The target is an S-protein homolog from Rubroshorea leprosula, and the sequence used here may be just one domain of it. The binder site lies mainly on beta strands and neighboring loops, where aromatic and aliphatic side chains sit beside basic ones.

Target sequence: MSSSPKHFVLLILLGLFLTTSDARGLFHPELLHVRMFNYIGPDIELSLHCQSKDDDLGLQKIPYKVSWGFRFHSNPWGTTQFYCNFAWQDQSHWFDIFINKRDYDYDEVEAHPWYLWTIQPAGACKLNYNTNIFDICYPWNPPPA

Starting design, a 63-residue minibinder: MLKAISLKEAIKSLSKKKSKQAEEALKALLKLKNEGKKVLIIIREDENGEIHIEVFTDDDDEQ

At the start, the binder's strands meet the target around F37, Y39, W114 and L116, while its acidic tail lies near the target's H33, R35 and R71. All structures and binding effects here are computed predictions, not measurements. Each trial edits the template, meaning the best binder so far, and is compared with it.

## Trial 1: L2N + E62W

With L2N + E62W, computed binding goes down sharply, and the variant cannot be placed reliably on the target. In the template, L2 on the first strand rests against the target's F37, Y39 and F134, and E62 in the tail lies against target R71. A polar asparagine plausibly suits the aromatic patch poorly, but the bulky tryptophan could also be responsible.

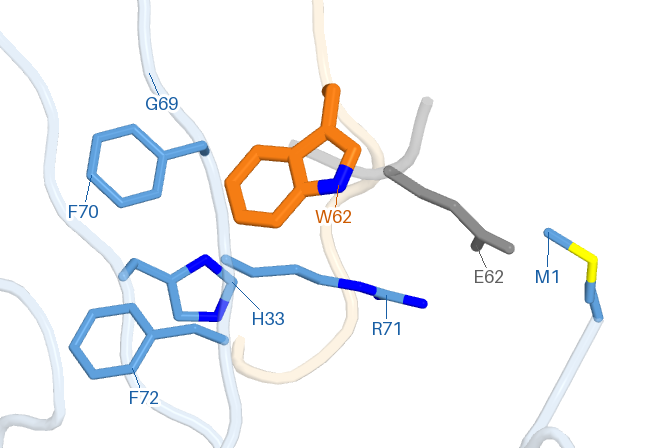
E62W, overlaid on the template's pose near target H33, F70 and R71, with the old side chain gray, the new one orange and target residues blue. Throughout, dashed lines are the polar contacts of just the one model drawn; the discussion ignores those that don't recur across predictions.

## Trial 2: K38I + E62D

K38I + E62D also sends computed binding far down, leaving no dependable pose. The binder's loop residue K38 normally hydrogen-bonds to the backbone of target E110 and leans on P113 and W114. Isoleucine has no side-chain donor for that bond. Aspartate keeps the charge at 62 but shortens its reach, so either edit may contribute.

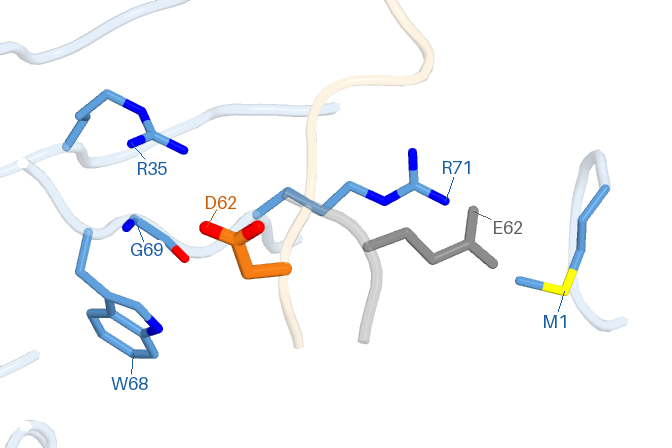
E62D, overlaid on the template's pose near target R35, W68 and R71.

## Trial 3: A4S + E47L

Computed binding holds about level with A4S + E47L, and the template stays. On the first strand, serine keeps alanine's contact with target L127 and backbone bond to N132, and adds another hydrogen bond to N132. Leucine at loop position 47 still touches target Y64 and removes a like-charge pairing with target D43. Both changes look helpful on paper, yet together they bring no clear gain.

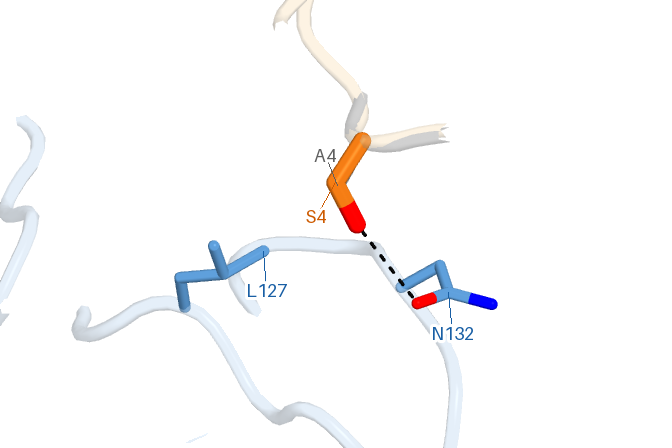
A4S beside target L127 and N132.

## Trial 4: L2Q + F56N

L2Q + F56N brings a large drop in computed binding, with no trustworthy placement. Both edits swap a hydrophobic side chain for an amide: L2 at the target's aromatic patch, and F56 on the third strand, which lay against target R35 and W114. Lost nonpolar surface is a likely cause, though the two effects cannot be separated.

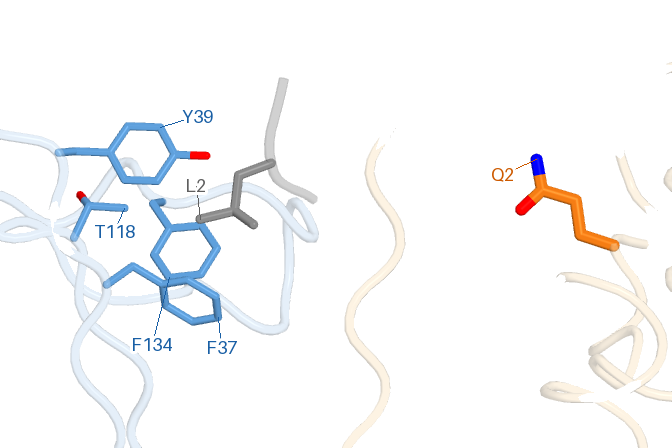
L2Q, overlaid on the template's pose among target F37, Y39, T118 and F134.

## Trial 5: K38W

On its own, K38W takes computed binding steeply down, and the pose becomes uncertain. Lysine offers a slender chain to target P113 and W114 and an amine to the E110 backbone. Neither tryptophan here nor isoleucine earlier reproduces that combination, which suggests that this spot needs more than hydrophobic bulk.

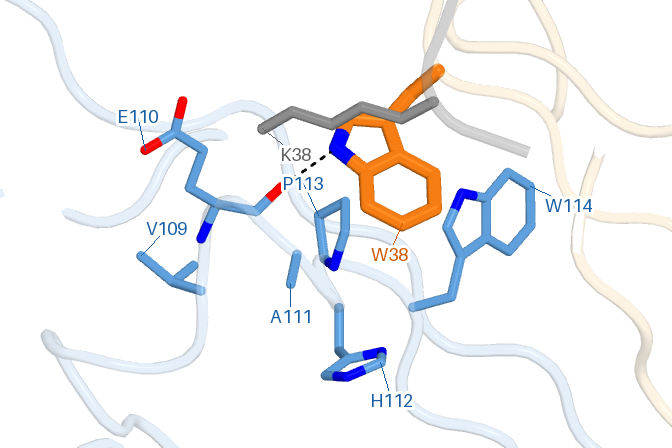
K38W beside target E110, P113 and W114.

## Trial 6: E45M + D60E

Computed binding goes down with E45M + D60E. On the second strand, E45 had a backbone hydrogen bond to target K65, which methionine only grazes. In the tail, E60 gains a backbone bond to target R71, but binder D58 loses its own, and D61 loses its hydrogen bond to target H33 and salt bridge to R35. The new contact seems not to repay these losses.

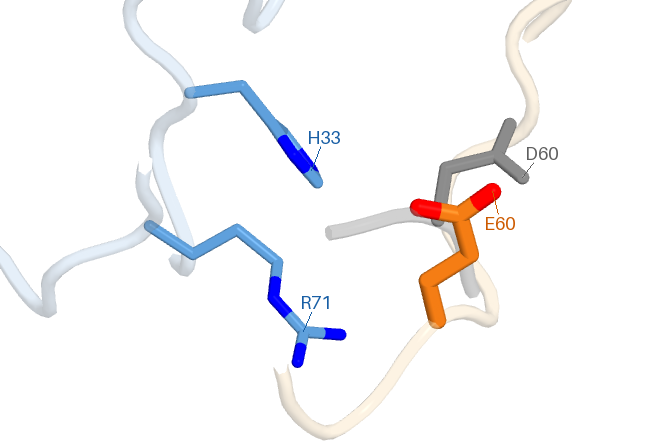
D60E near target H33 and R71, with the old binder overlaid on the new pose.

## Trial 7: L2I + R44Q

L2I + R44Q makes computed binding go up, and this variant becomes the template. Isoleucine keeps the contacts with target F37, Y39 and F134 and also reaches T118. On the second strand, glutamine retains arginine's contact with target F37 and bond to the K65 backbone, while adding a hydrogen bond to Y39. A closer fit around the aromatic patch may explain the gain, but neither edit is tested alone.

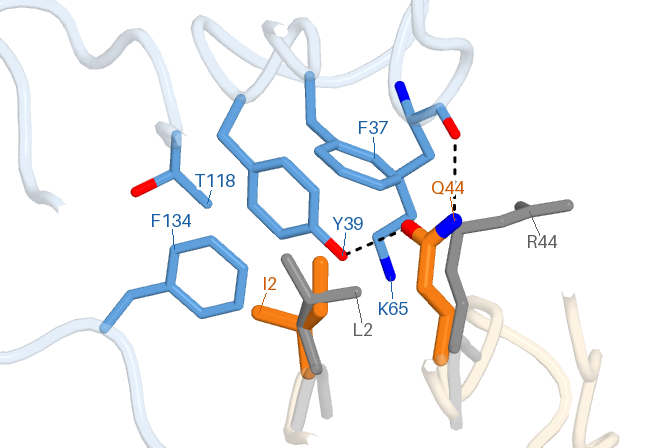
L2I + R44Q among target F37, Y39, K65, T118 and F134.

## Trial 8: F56W + D61M

For F56W + D61M, computed binding goes down. In the current template F56 touches target R35, and tryptophan extends to W114 as well. Methionine at 61 rests against target H33 and W114 but gives up aspartate's hydrogen bond to H33 and salt bridge to R35. Trading those polar links for nonpolar contact may be costly, as may the larger ring at 56.

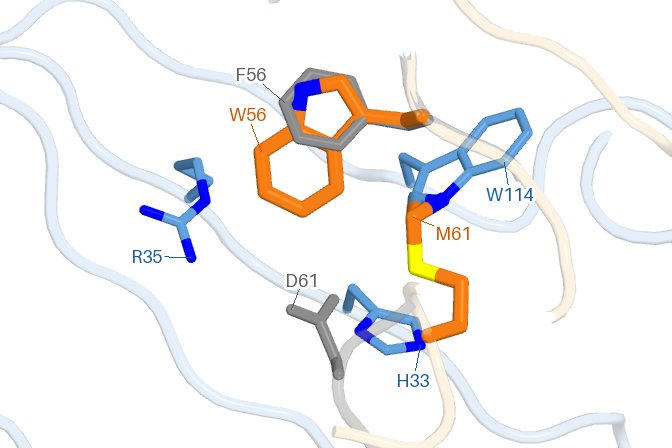
F56W + D61M near target H33, R35 and W114, with the old binder overlaid on the new pose.

## Trial 9: Q44V + E45G

Q44V + E45G moves computed binding down. Valine is too short and nonpolar to replace glutamine's hydrogen bonds to target Y39 and the K65 backbone, and it only brushes that surface. Glycine keeps the backbone bond from position 45 to K65. The visible loss is therefore at 44, although glycine could also loosen the strand.

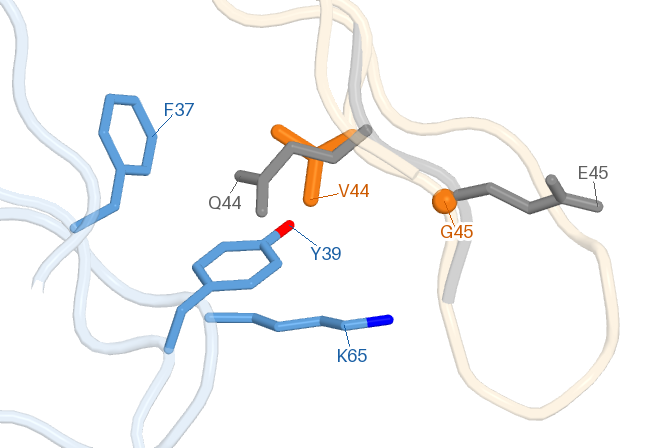
Q44V + E45G beside target F37, Y39 and K65.

## Trial 10: F56W

Computed binding goes down with F56W alone. The indole touches target R35 and W114, but the pose shifts. Binder D58 loses its backbone bonds to target H33 and R71, and D61 loses its salt bridge to R35. The larger ring appears to gain local contact at the tail's expense, and it could account for the decline in trial 8 even without D61M.

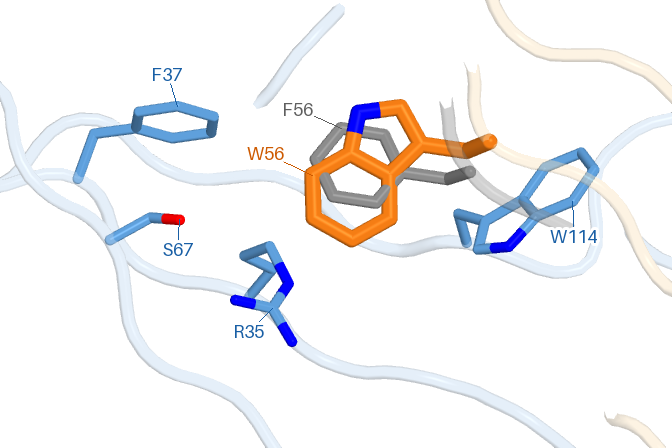
F56W among target R35, F37, S67 and W114.

## Trial 11: I2P + D61E

After I2P + D61E, computed binding goes down a long way. Proline still touches target Y39, T118 and F134 and picks up V9, but leaves F37. Glutamate keeps the salt bridge to target R35 while losing the hydrogen bond to H33. The pose shifts, and binder E62 leaves target R71. Proline's poor fit in strands and the longer acid are both plausible causes.

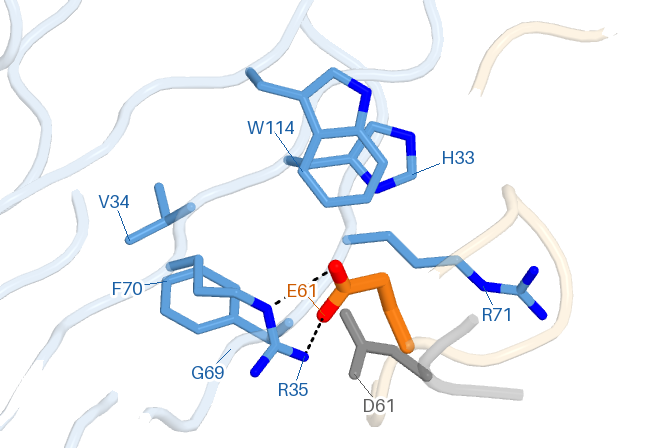
D61E near target H33, R35 and R71, with the old binder overlaid on the new pose.

## Trial 12: I2V + A4N

I2V + A4N sends computed binding down. Valine, one carbon smaller, keeps target Y39 and F134 but no longer reaches F37 or T118. Asparagine adds a hydrogen bond to target N132, while binder L40 loses touch with target L127. As with serine at 4, the extra bond comes with no overall gain, and here thinner hydrophobic contact may outweigh it.

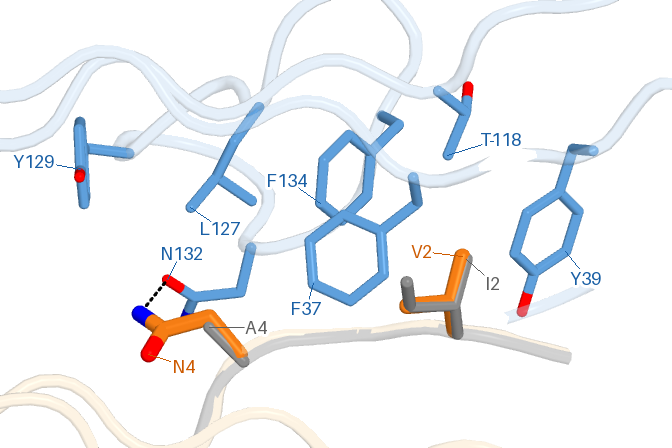
I2V + A4N near target F37, Y39, L127, N132 and F134.

## Trial 13: A4M + F56T

Computed binding goes down under A4M + F56T. Methionine extends to target Y129, but binder L40 again loses L127, perhaps crowded by a larger residue at 4. Threonine touches target W114 instead of R35, and binder E54 forms a salt bridge to R35 and a hydrogen bond to S67. These new links apparently do not offset the losses.

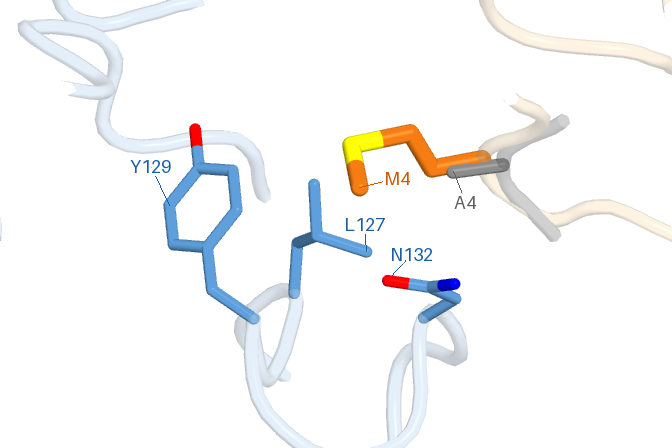
A4M near target L127, Y129 and N132, with the old binder overlaid on the new pose.

## Trial 14: L40M

With L40M, computed binding goes up, and the edit joins the template. This second-strand position keeps its contacts with target W114, L116 and L127 and now reaches Y129. Nearby, binder I42 gains target F37 and F134, although D58 loses its backbone bond to H33. Methionine's longer, flexible chain probably fills this hydrophobic surface better than branched leucine.

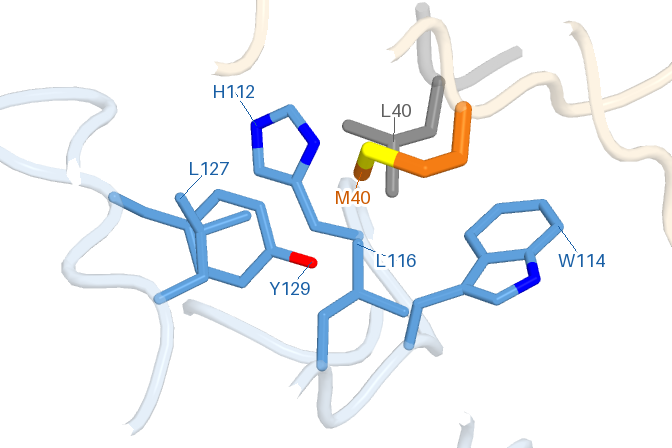
L40M among target W114, L116, L127 and Y129.

## Trial 15: A25R + V55I

A25R + V55I takes computed binding up, and both edits are carried forward. Neither position 25, in the second helix, nor 55, on the third strand, has a lasting target contact before or after. Binder D58 gains contact with target L31, but the contacts do not really explain the result. An indirect effect through the binder's fold is possible.

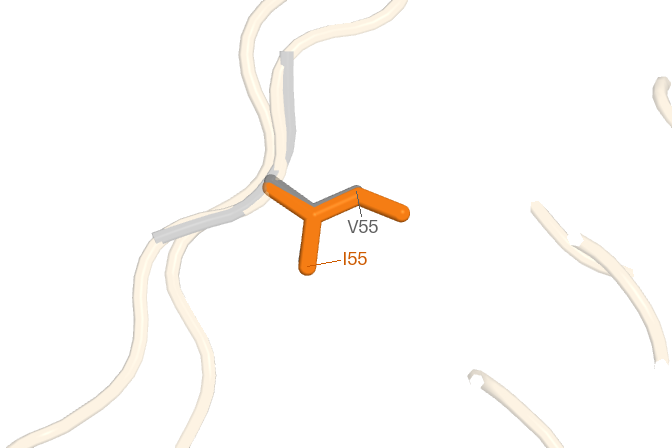
V55I, with no target residue close enough to be drawn.

## Trial 16: F56V + D59E

Computed binding goes down heavily with F56V + D59E. Phenylalanine now lies against target R35 and F37, whereas valine touches R35 and W114. Glutamate at 59 loses the backbone bond to target R71, though binder D61 and E62 gain backbone bonds there. Farther away, binder M40 loses target L127 and I42 loses L116, suggesting that the pair loosens the hydrophobic center of the interface.

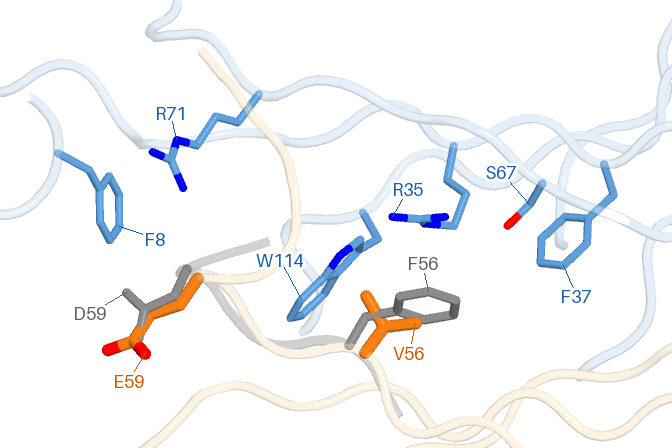
F56V + D59E near target R35, F37, R71 and W114.

## Trial 17: L7I + A28K

L7I + A28K leaves computed binding essentially unchanged, so the template is kept. The positions lie in the binder's first and second helices, and neither engages the target consistently with its old or new side chain. The level result fits that lack of contact.

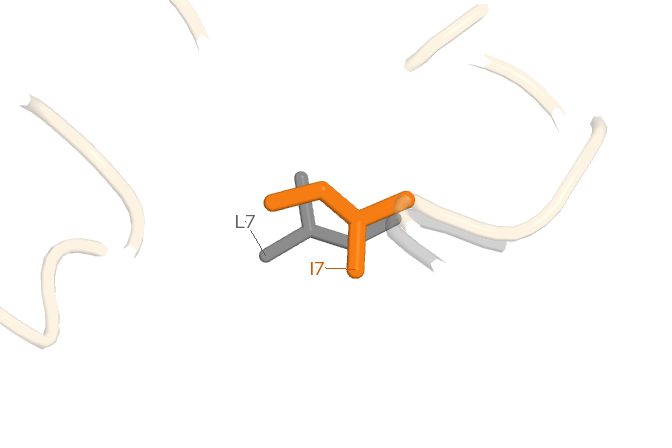
L7I, with no target residue near enough to show.

## Trial 18: D60Q + D61Y

With D60Q + D61Y, computed binding goes down. D60 only skimmed the target, but D61 bonded to target H33, R35 and the R71 backbone. Neither replacement holds a steady contact, and binder E62 also loses its salt bridge to R71. Removing two negative charges plausibly releases the tail from this basic patch.

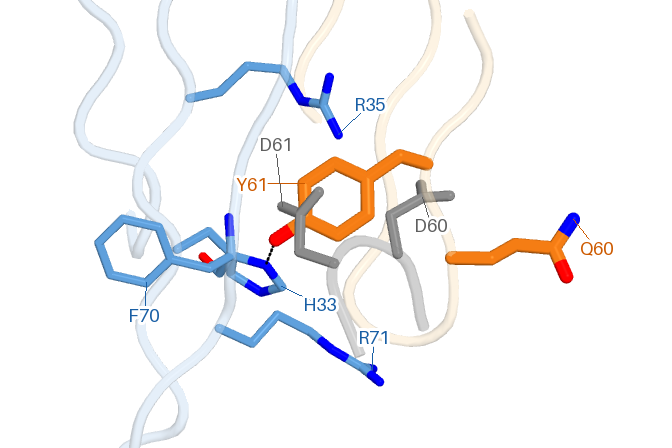
D60Q + D61Y near target H33, R35, F70 and R71, with the old binder overlaid on the new pose.

## What the target wants

The best design, from trial 15, carries L2I + A25R + L40M + R44Q + V55I. Its predicted binding is far above that of the start, and its interface is modelled with confidence.

Final design: MIKAISLKEAIKSLSKKKSKQAEERLKALLKLKNEGKKVMIIIQEDENGEIHIEIFTDDDDEQ

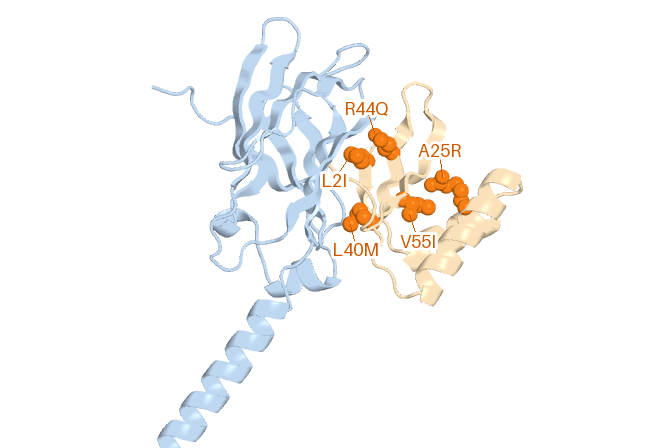
The final complex, with the target pale blue, the binder pale orange and side chains that differ from the start as orange spheres.

The predictions favor a well-fitted hydrophobic center: binder I2 and I42 against the target's F37 and F134, and M40 across W114, L116, L127 and Y129. Position 4 seems best kept small, with its backbone paired to target N132. At 56 they favor phenylalanine against target R35 and F37, since tryptophan lowers computed binding and so does every pair containing a smaller residue there.

Around that center, they favor specific polar partners: binder K38 for the target's E110 backbone, Q44 for Y39 and the K65 backbone, and an acidic tail in which D61 meets H33 and R35 and E62 meets R71.

They argue against polar residues, proline or a shorter chain at 2, hydrophobic replacements at 38, valine at 44 and any tested replacement of D61. Most of these warnings come from paired edits, so they are less certain than the single-edit results for K38W, F56W and L40M.